# Side-chain swaps in a minibinder against a glycosyltransferase 2-like protein

The target was a glycosyltransferase 2-like domain-containing protein from Bacillaceae, possibly a single domain of it. Its site comprised a largely hydrophobic set of strands, flanked by helices and an acidic loop.

Target sequence: MVKISLCMIVKNEEEVLRQCLDSVKGICDEIIIVDTGSTDKTKELAGEYTKKVIDFEWIDDFSAARNFAFQQATSPYILWLDADDILQEENQKNSKS

Starting 63-residue minibinder: GRILLMPKDDWKDADDFYSEISMEYDKDGNKILRAFIFDKKDDSLIQKYVFIFKNGEMTPIEQ

A model of the two together, with the target as the first chain:
């Protein structure tokens, strides 16, 4: 059985976060959002998808924030996305209209 | 943006790799997740995952 934890670091991504999370929520068993200091509605939006919205004070070290997010993950596989990414659907050979 | 899918235990080396990930549907409507992992140094393919999401469960399939 494949289980996947989504790990993301976000700050002030209210305009893109919903479409990003909608693209992957059907394949992830766990969603972990590390917020490094949002002042917009980013955390509220993230809370619609997961209870694991965790504050991490930015200390100018991306690796520290990333490692913190990985420590929260409980699945065998980790999927990493940036908030402005969308997992693309491809339908090249088997399209049904 | 950067997308990467790897086993949790392999993530200490994640900065050496990048991936191409896509989803598609087969003729029966099952979601297929494909992930190709490449070495940044020479763009060689080092790992391929193909997973099918069916009946609420994701399982590996052979290519």
């Amino acid at each position: 059985m494949v289980k996947i934890s989504l790990c993301m670091i976000v700050k002030n991504e209210e305009e893109v976060l919903r479409q990003c999370l909608d693209s992957v929520k059907g394949i992830c068993d766990e969603i972990i959002i590390v917020d490094t200091g949002s002042t917009d509605k980013t955390k509220e939006l993230a809370g619609e998808y997961t209870k694991k919205v965790i504050d991490f004070e930015w200390i100018d070290d991306f690796s520290a924030a990333r490692n913190f997010a990985f420590q929260q993950a409980t699945s065998p596989y980790i999927l990493w996305l940036d908030a402005d990414d969308i997992l693309q659907e491809e339908n090249q050979k088997n399209s049904k209209s | 943006g950067r997308i990467l899918l790897m086993p949790k235990d392999d993530w200490k080396d994640a900065d050496d790799f990048y991936s191409e990930i896509s989803m598609e549907y087969d003729k029966d409507g099952n979601k297929i997740l494909r992930a190709f992992i490449f070495d940044k140094k020479d763009d060689s393919l080092i790992q391929k995952y193909v997973f099918i999401f069916k009946n609420g469960e994701m399982t590996p399939i052979e290519q």

All structures and binding outcomes here were computed predictions, and none was measured experimentally.

Initially, the binder's first strand paired with the backbone of target Ile78 and Trp80, its second with target Gln88 and Glu90, and its fifth with target Val2. Each trial applied several swaps to the parent, meaning the best design up to that point. Residues below belong to the binder unless marked as the target's.

## Trial 1: Trp11 to Ile, Phe53 to Leu

Swapping Trp11 to Ile and Phe53 to Leu increased predicted affinity, and both were carried forward. In the loop after the first strand, Ile11 still lay against target Phe70 and Ile78 but no longer reached target Trp80. Position 53, on the fourth strand, only grazed target Gly26 with either side chain. Smaller hydrophobic residues apparently sufficed, although the contacts did not explain the gain.

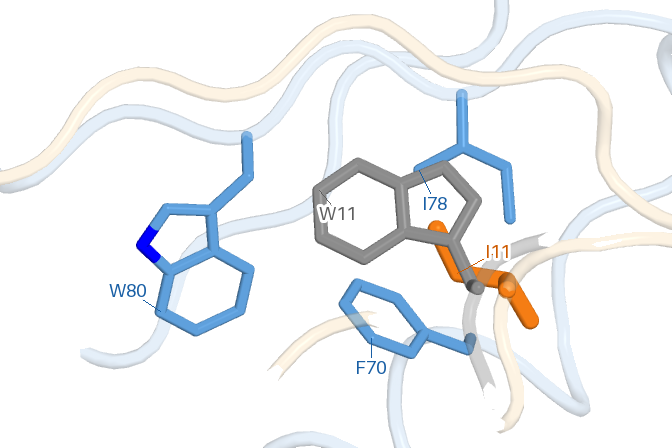
Binder Trp11 to Ile is shown with the old side chain gray, the new one orange, and target Phe70, Ile78 and Trp80 blue. Only one of the repeated predictions is pictured each time, with dashes for its possible hydrogen bonds; some don't hold up in repeat predictions, and the text doesn't count them.

## Trial 2: Ile3 to Arg, Tyr25 to Arg, Met58 to Leu

With Arg at positions 3 and 25 and Leu at 58, predicted affinity was essentially unchanged, so the parent stayed. Arg3 formed a salt bridge with target Asp85, as did Arg25 with target Glu89. On the fifth strand, Leu58 preserved methionine's packing but lost the backbone hydrogen bond to target Val2, while Glu57 left target Met1. Gains and losses may have cancelled.

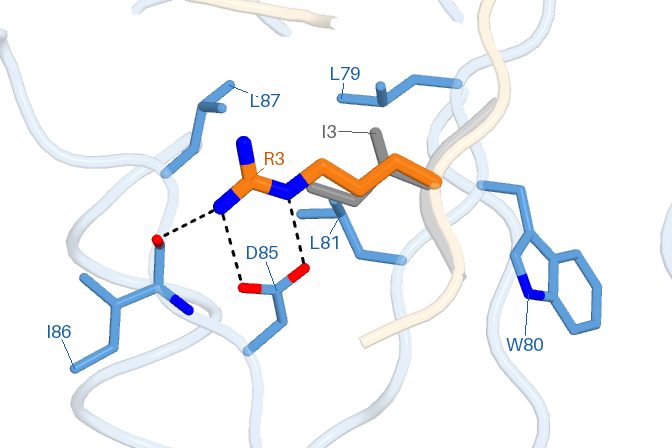
Binder Ile3 to Arg appears beside target Leu79, Trp80, Leu81, Asp85, Ile86 and Leu87.

## Trial 3: Lys31 to Tyr, Leu33 to Ile, Met58 to Val

After Lys31 to Tyr, Leu33 to Ile and Met58 to Val, predicted affinity fell sharply, and the swaps were dropped. On the third strand, Tyr31 settled against target Glu89, and Ile33 maintained contact with target Ile27. Val58 kept its backbone pairing but lost methionine's packing against target Val2, Ile4 and Ile27. Valine was plausibly too short for this hydrophobic patch, though it was not tested alone.

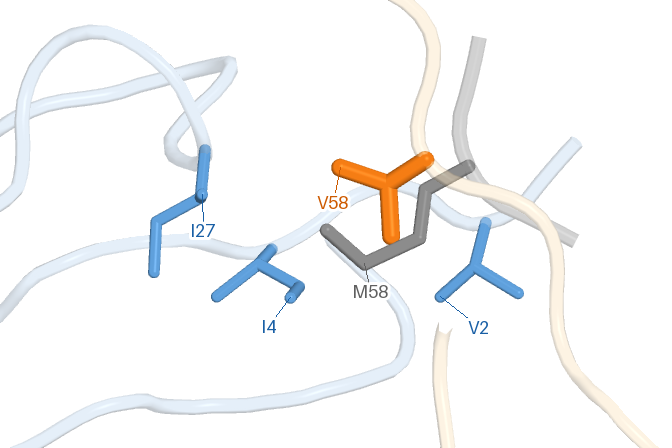
Binder Met58 to Val is drawn with target Val2, Ile4 and Ile27.

## Trial 4: Ile21 to Arg, Met23 to Trp, Tyr25 to Leu

Changing Ile21 to Arg, Met23 to Trp and Tyr25 to Leu gave far lower predicted affinity, and the parent was retained. These second-strand positions had covered target Leu87 and Glu89. The variant could not be placed reliably, leaving its contacts unknown. Added charge and bulk near target Leu87 may have been hard to accommodate.

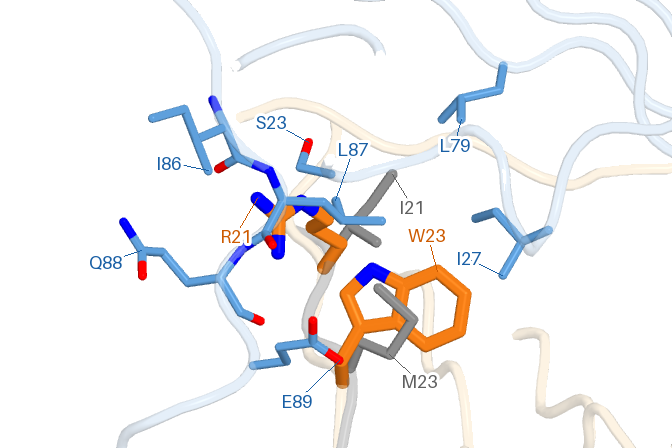
Binder Met23 to Trp and Ile21 to Arg are overlaid on the parent's pose beside target Ser23, Ile27, Leu87 and Glu89.

## Trial 5: Tyr49 to Trp, Met58 to Asp

Tyr49 to Trp with Met58 to Asp decreased predicted affinity, and neither was kept. Trp49 rested against target Tyr77 as tyrosine had. Asp58 gave up methionine's packing and backbone pairing and brought a negative charge near target Asp29. Leu5 and Phe51 also lost contact with target Ile4 and Val2, respectively. Repulsion and a loosened hydrophobic cluster were likely contributors.

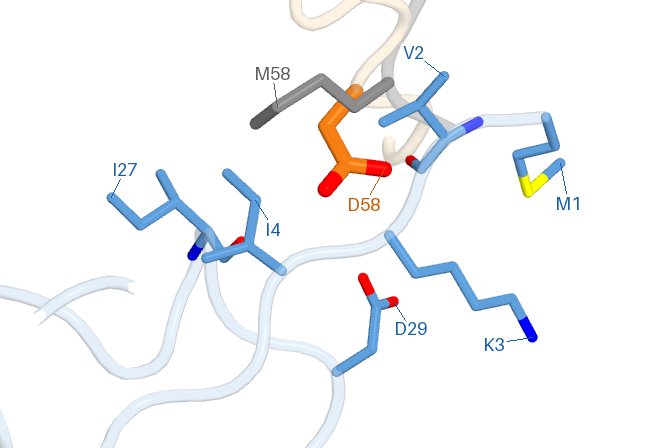
Binder Met58 to Asp is shown near target Val2, Ile4, Ile27 and Asp29.

## Trial 6: Tyr25 to Phe, Lys31 to Leu, Tyr49 to Ser

When Tyr25 became Phe, Lys31 became Leu and Tyr49 became Ser, predicted affinity fell, so the parent stood. Lacking a hydroxyl, Phe25 lost the hydrogen bond to target Glu89, while Leu31 only brushed target Ile27. The small Ser49 abandoned the aromatic contact with target Tyr77, and packing thinned at Ile3, Met23 and Leu33. Any of these losses could have mattered.

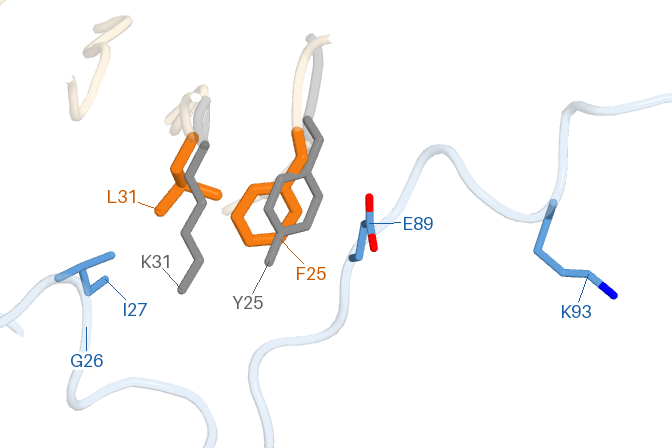
Binder Tyr25 to Phe and Lys31 to Leu appear with target Gly26, Ile27, Glu89 and Lys93.

## Trial 7: Ala14 to Lys, Phe51 to Leu

The combination of Ala14 to Lys and Phe51 to Leu had much lower predicted affinity and was discarded. Loop residue Ala14 had nestled against target Phe70, whereas the long, charged lysine found no stable partner. On the fourth strand, Phe51 had spanned target Val2 and Tyr77, but leucine reached only the former. Both swaps removed packing against a target ring, and their effects could not be separated.

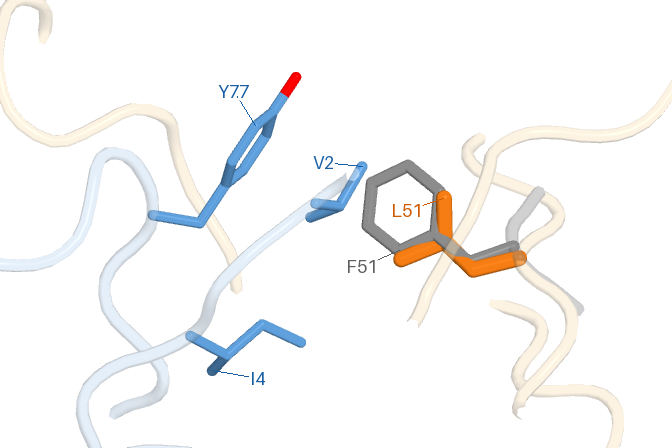
Binder Phe51 to Leu is drawn beside target Val2, Ile4 and Tyr77.

## Trial 8: Gly1 to Ser, Tyr25 to Arg, Pro60 to Glu

With Gly1 to Ser, Tyr25 to Arg and Pro60 to Glu, predicted affinity rose, making this variant the parent. Where glycine had skimmed the acidic loop, Ser1 contacted target Asp82 and hydrogen-bonded to target Asp85. Arg25 replaced tyrosine's hydrogen bond to target Glu89 with a salt bridge. These polar gains may have outweighed Glu60's looser contact with target Val2 and the loss of Arg2's backbone hydrogen bond to target Asp82.

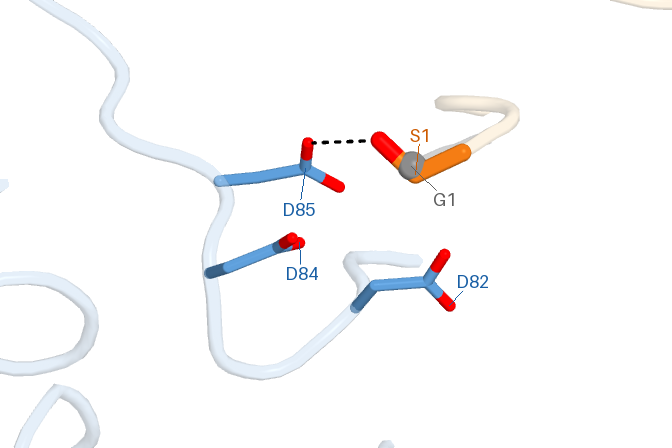
Binder Gly1 to Ser is shown with target Asp82, Asp84 and Asp85.

## Trial 9: Ile11 to Val, Phe51 to Leu, Glu60 to Asp

Shortening Ile11 to Val, Phe51 to Leu and Glu60 to Asp decreased predicted affinity steeply, and the parent remained. Val11 kept isoleucine's partners and Asp60 stayed peripheral. Arg2 gained salt bridges to target Asp82 and Asp84, while Ser1 lost its contacts. As in trial 7, Leu51 missed target Tyr77 and position 14 left target Phe70, suggesting that one or both contacts mattered.

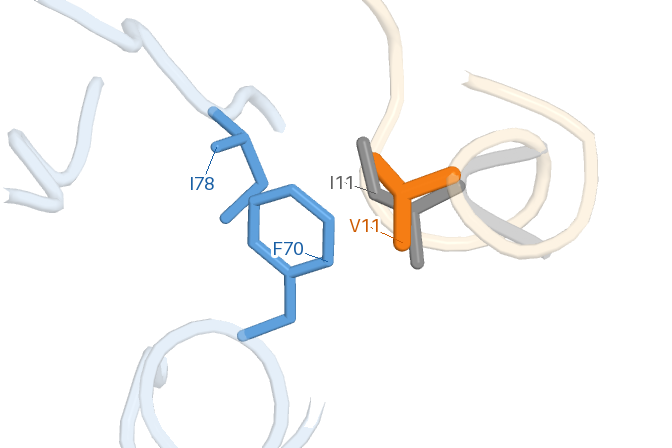
Binder Ile11 to Val appears next to target Phe70 and Ile78.

## Trial 10: Ile3 to Pro, Ile21 to Leu, Glu24 to Thr

Ile3 to Pro, Ile21 to Leu and Glu24 to Thr together gave higher predicted affinity and were adopted. Pro3 kept contact with target Leu81 but not target Asp85, and Leu21 touched target Leu87 more lightly than isoleucine had. Thr24 removed a negative charge near target Glu90 and made a backbone hydrogen bond with target Glu89. Relief of repulsion was a plausible explanation, as was stiffening of the binder's opening loop by proline.

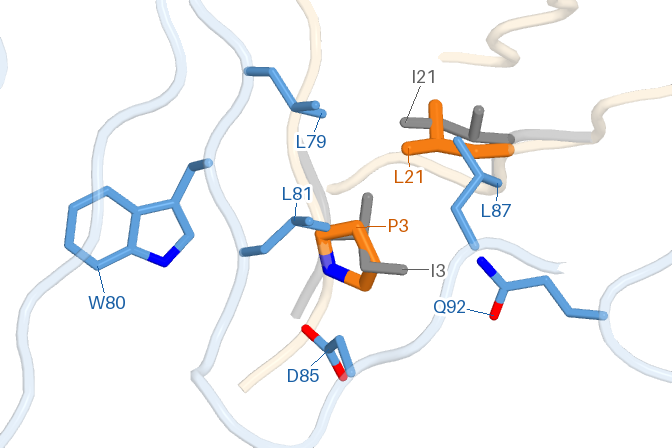
Binder Ile3 to Pro and Ile21 to Leu are drawn with target Leu79, Leu81, Asp85 and Leu87.

## Trial 11: Lys8 to Pro, Asp15 to Ala, Met23 to Leu

On swapping Lys8 to Pro, Asp15 to Ala and Met23 to Leu, predicted affinity fell greatly, and the variant was set aside. Pro8, which lacks a backbone amide hydrogen, lost lysine's hydrogen bonds to the backbone of target Ala73 and Pro76. Ala15 forfeited the salt bridge with target Arg66. Leu23 preserved methionine's contacts and added target Ile27, so the two loop swaps seemed the likelier causes.

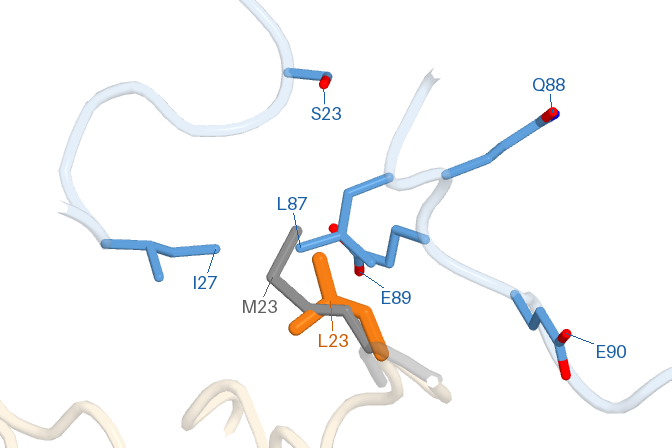
Binder Met23 to Leu is shown among target Ile27, Leu87, Glu89 and Glu90.

## Trial 12: Lys8 to Tyr, Glu57 to Ile

Lys8 to Tyr and Glu57 to Ile left predicted affinity about level and were not retained. Tyr8 lost the hydrogen bond to target Ala73 but still packed there and, unlike proline, maintained backbone pairing with target Pro76. Ile57 lay against target Met1 as glutamate had. Neither original charge appeared essential.

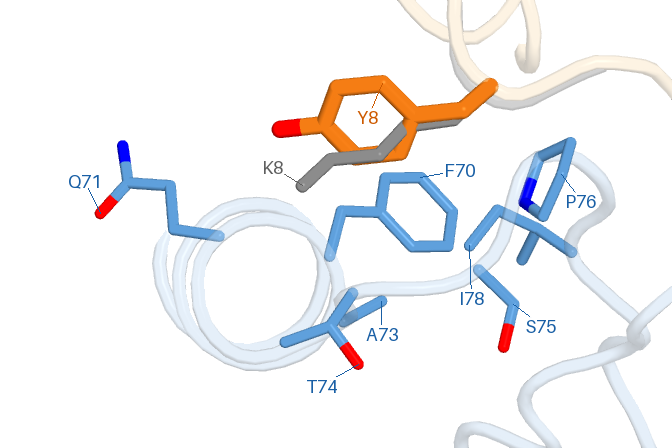
Binder Lys8 to Tyr appears beside target Ala73, Pro76 and Ile78.

## Trial 13: Lys8 to Tyr, Met23 to Leu, Met58 to Leu

With Tyr replacing Lys8 and Leu replacing Met23 and Met58, predicted affinity hardly moved, and the parent was kept. All three positions held their backbone hydrogen bonds, and Leu23 again added target Ile27. Leu58 lost packing against target Val2 and Ile27 but still reached target Ile4, which may have distinguished it from valine and aspartate.

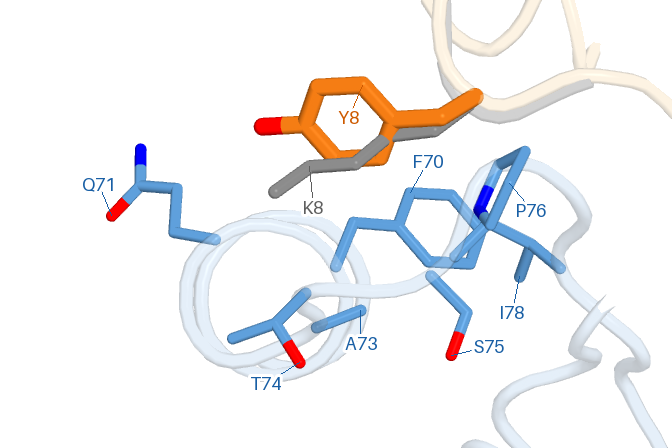
Binder Lys8 to Tyr is drawn near target Phe70, Ala73, Pro76 and Ile78.

## Trial 14: Met23 to Leu, Ile37 to Asn

Pairing Met23 to Leu with Ile37 to Asn increased predicted affinity, and both entered the parent. Leu23 covered target Leu87 and Glu89 as methionine had, though without the backbone hydrogen bond to target Glu90. Position 37, on the third strand, had no lasting target contact before or after. The contacts did not account for the improvement.

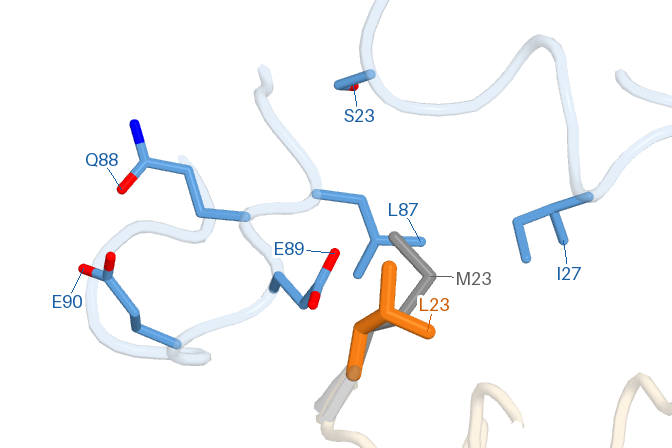
Binder Met23 to Leu appears with target Ile27, Leu87, Gln88, Glu89 and Glu90.

## Trial 15: Arg2 to Leu, Ser22 to His, Glu57 to Thr

After Arg2 to Leu, Ser22 to His and Glu57 to Thr, predicted affinity was similar, so the parent stayed. Position 2 still grazed target Trp80, and position 57 still met target Met1. Unlike serine, His22 packed against and hydrogen-bonded to target Glu90, a gain perhaps offset by Leu21 losing target Leu87.

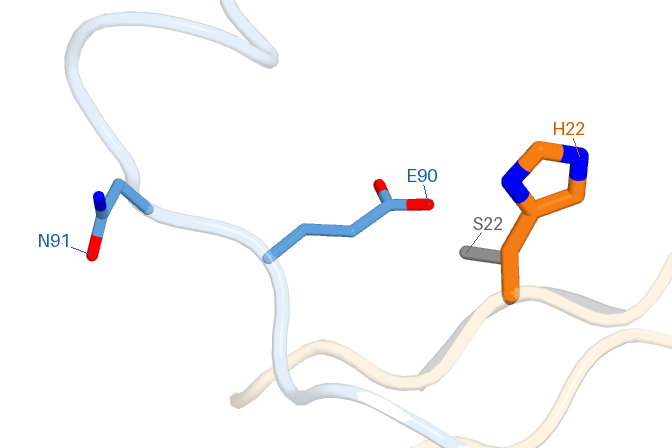
Binder Ser22 to His is shown beside target Glu90 and Asn91.

## Trial 16: Arg2 to Val, Leu4 to Ala, Leu33 to Arg

With Arg2 to Val, Leu4 to Ala and Leu33 to Arg, predicted affinity was far lower, and the swaps were rejected. No dependable binding arrangement emerged. In the parent, Leu4 had paired with the backbone of target Trp80, and Leu33 had lightly touched target Ile4, Ile27 and Leu87. Arginine may have been unsuited to those nonpolar surroundings, or alanine may have weakened the first strand.

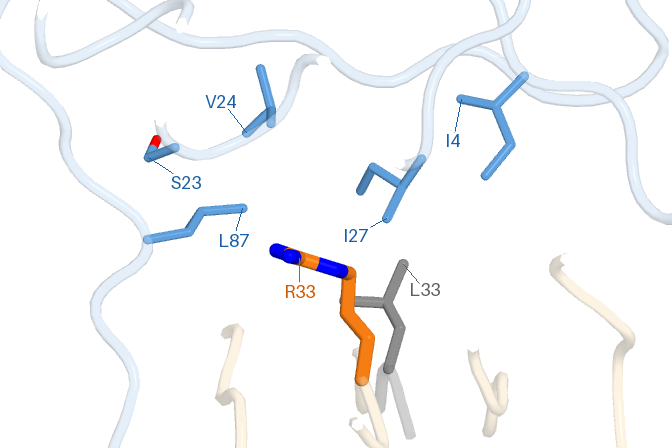
Binder Leu33 to Arg is drawn with target Ile4, Ser23, Val24, Ile27 and Leu87.

## The resulting design

The best design came from trial 14, with far higher predicted affinity than the start and a confidently modelled interface. It accumulated the swaps of trials 1, 8, 10 and 14, giving Ser1, Pro3, Ile11, Leu21, Leu23, Thr24, Arg25, Asn37, Leu53 and Glu60.

Final sequence: SRPLLMPKDDIKDADDFYSELSLTRDKDGNKILRAFNFDKKDDSLIQKYVFILKNGEMTEIEQ

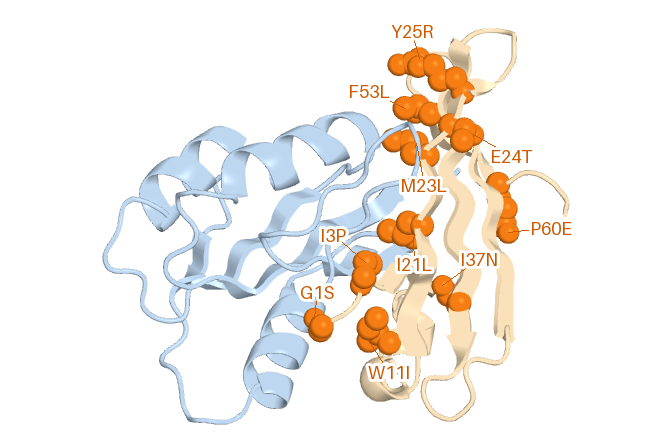
The whole final complex is shown with the target pale blue, the binder pale orange, and side chains differing from the start as orange spheres.

## What the predictions favored

Because swaps came in groups, preferences at single positions remained inferences. The predictions favored backbone pairing from Leu4, Met6 and Lys8 to target Trp80, Ile78 and Pro76, surrounded by hydrophobic packing. That packing included Leu5 against target Ile4 and Leu79, Ile11 and a small Ala14 against target Phe70, and aliphatic residues at 21 and 23 over target Leu87. Aromatic rings at 49 and 51 suited target Tyr77, and Met or Leu at 58 reached target Ile4.

At the polar margins, the favored design had Ser1 near target Asp82, Asp15 opposite target Arg66, an uncharged residue at 24, and Arg25 opposite target Glu89. Extra salt bridges did not by themselves ensure higher predicted affinity. The predictions argued against proline at 8, smaller nonaromatic residues at 49 and 51, short or acidic residues at 58 and, more tentatively, great bulk at 23 or positive charge at 14, 21 and 33.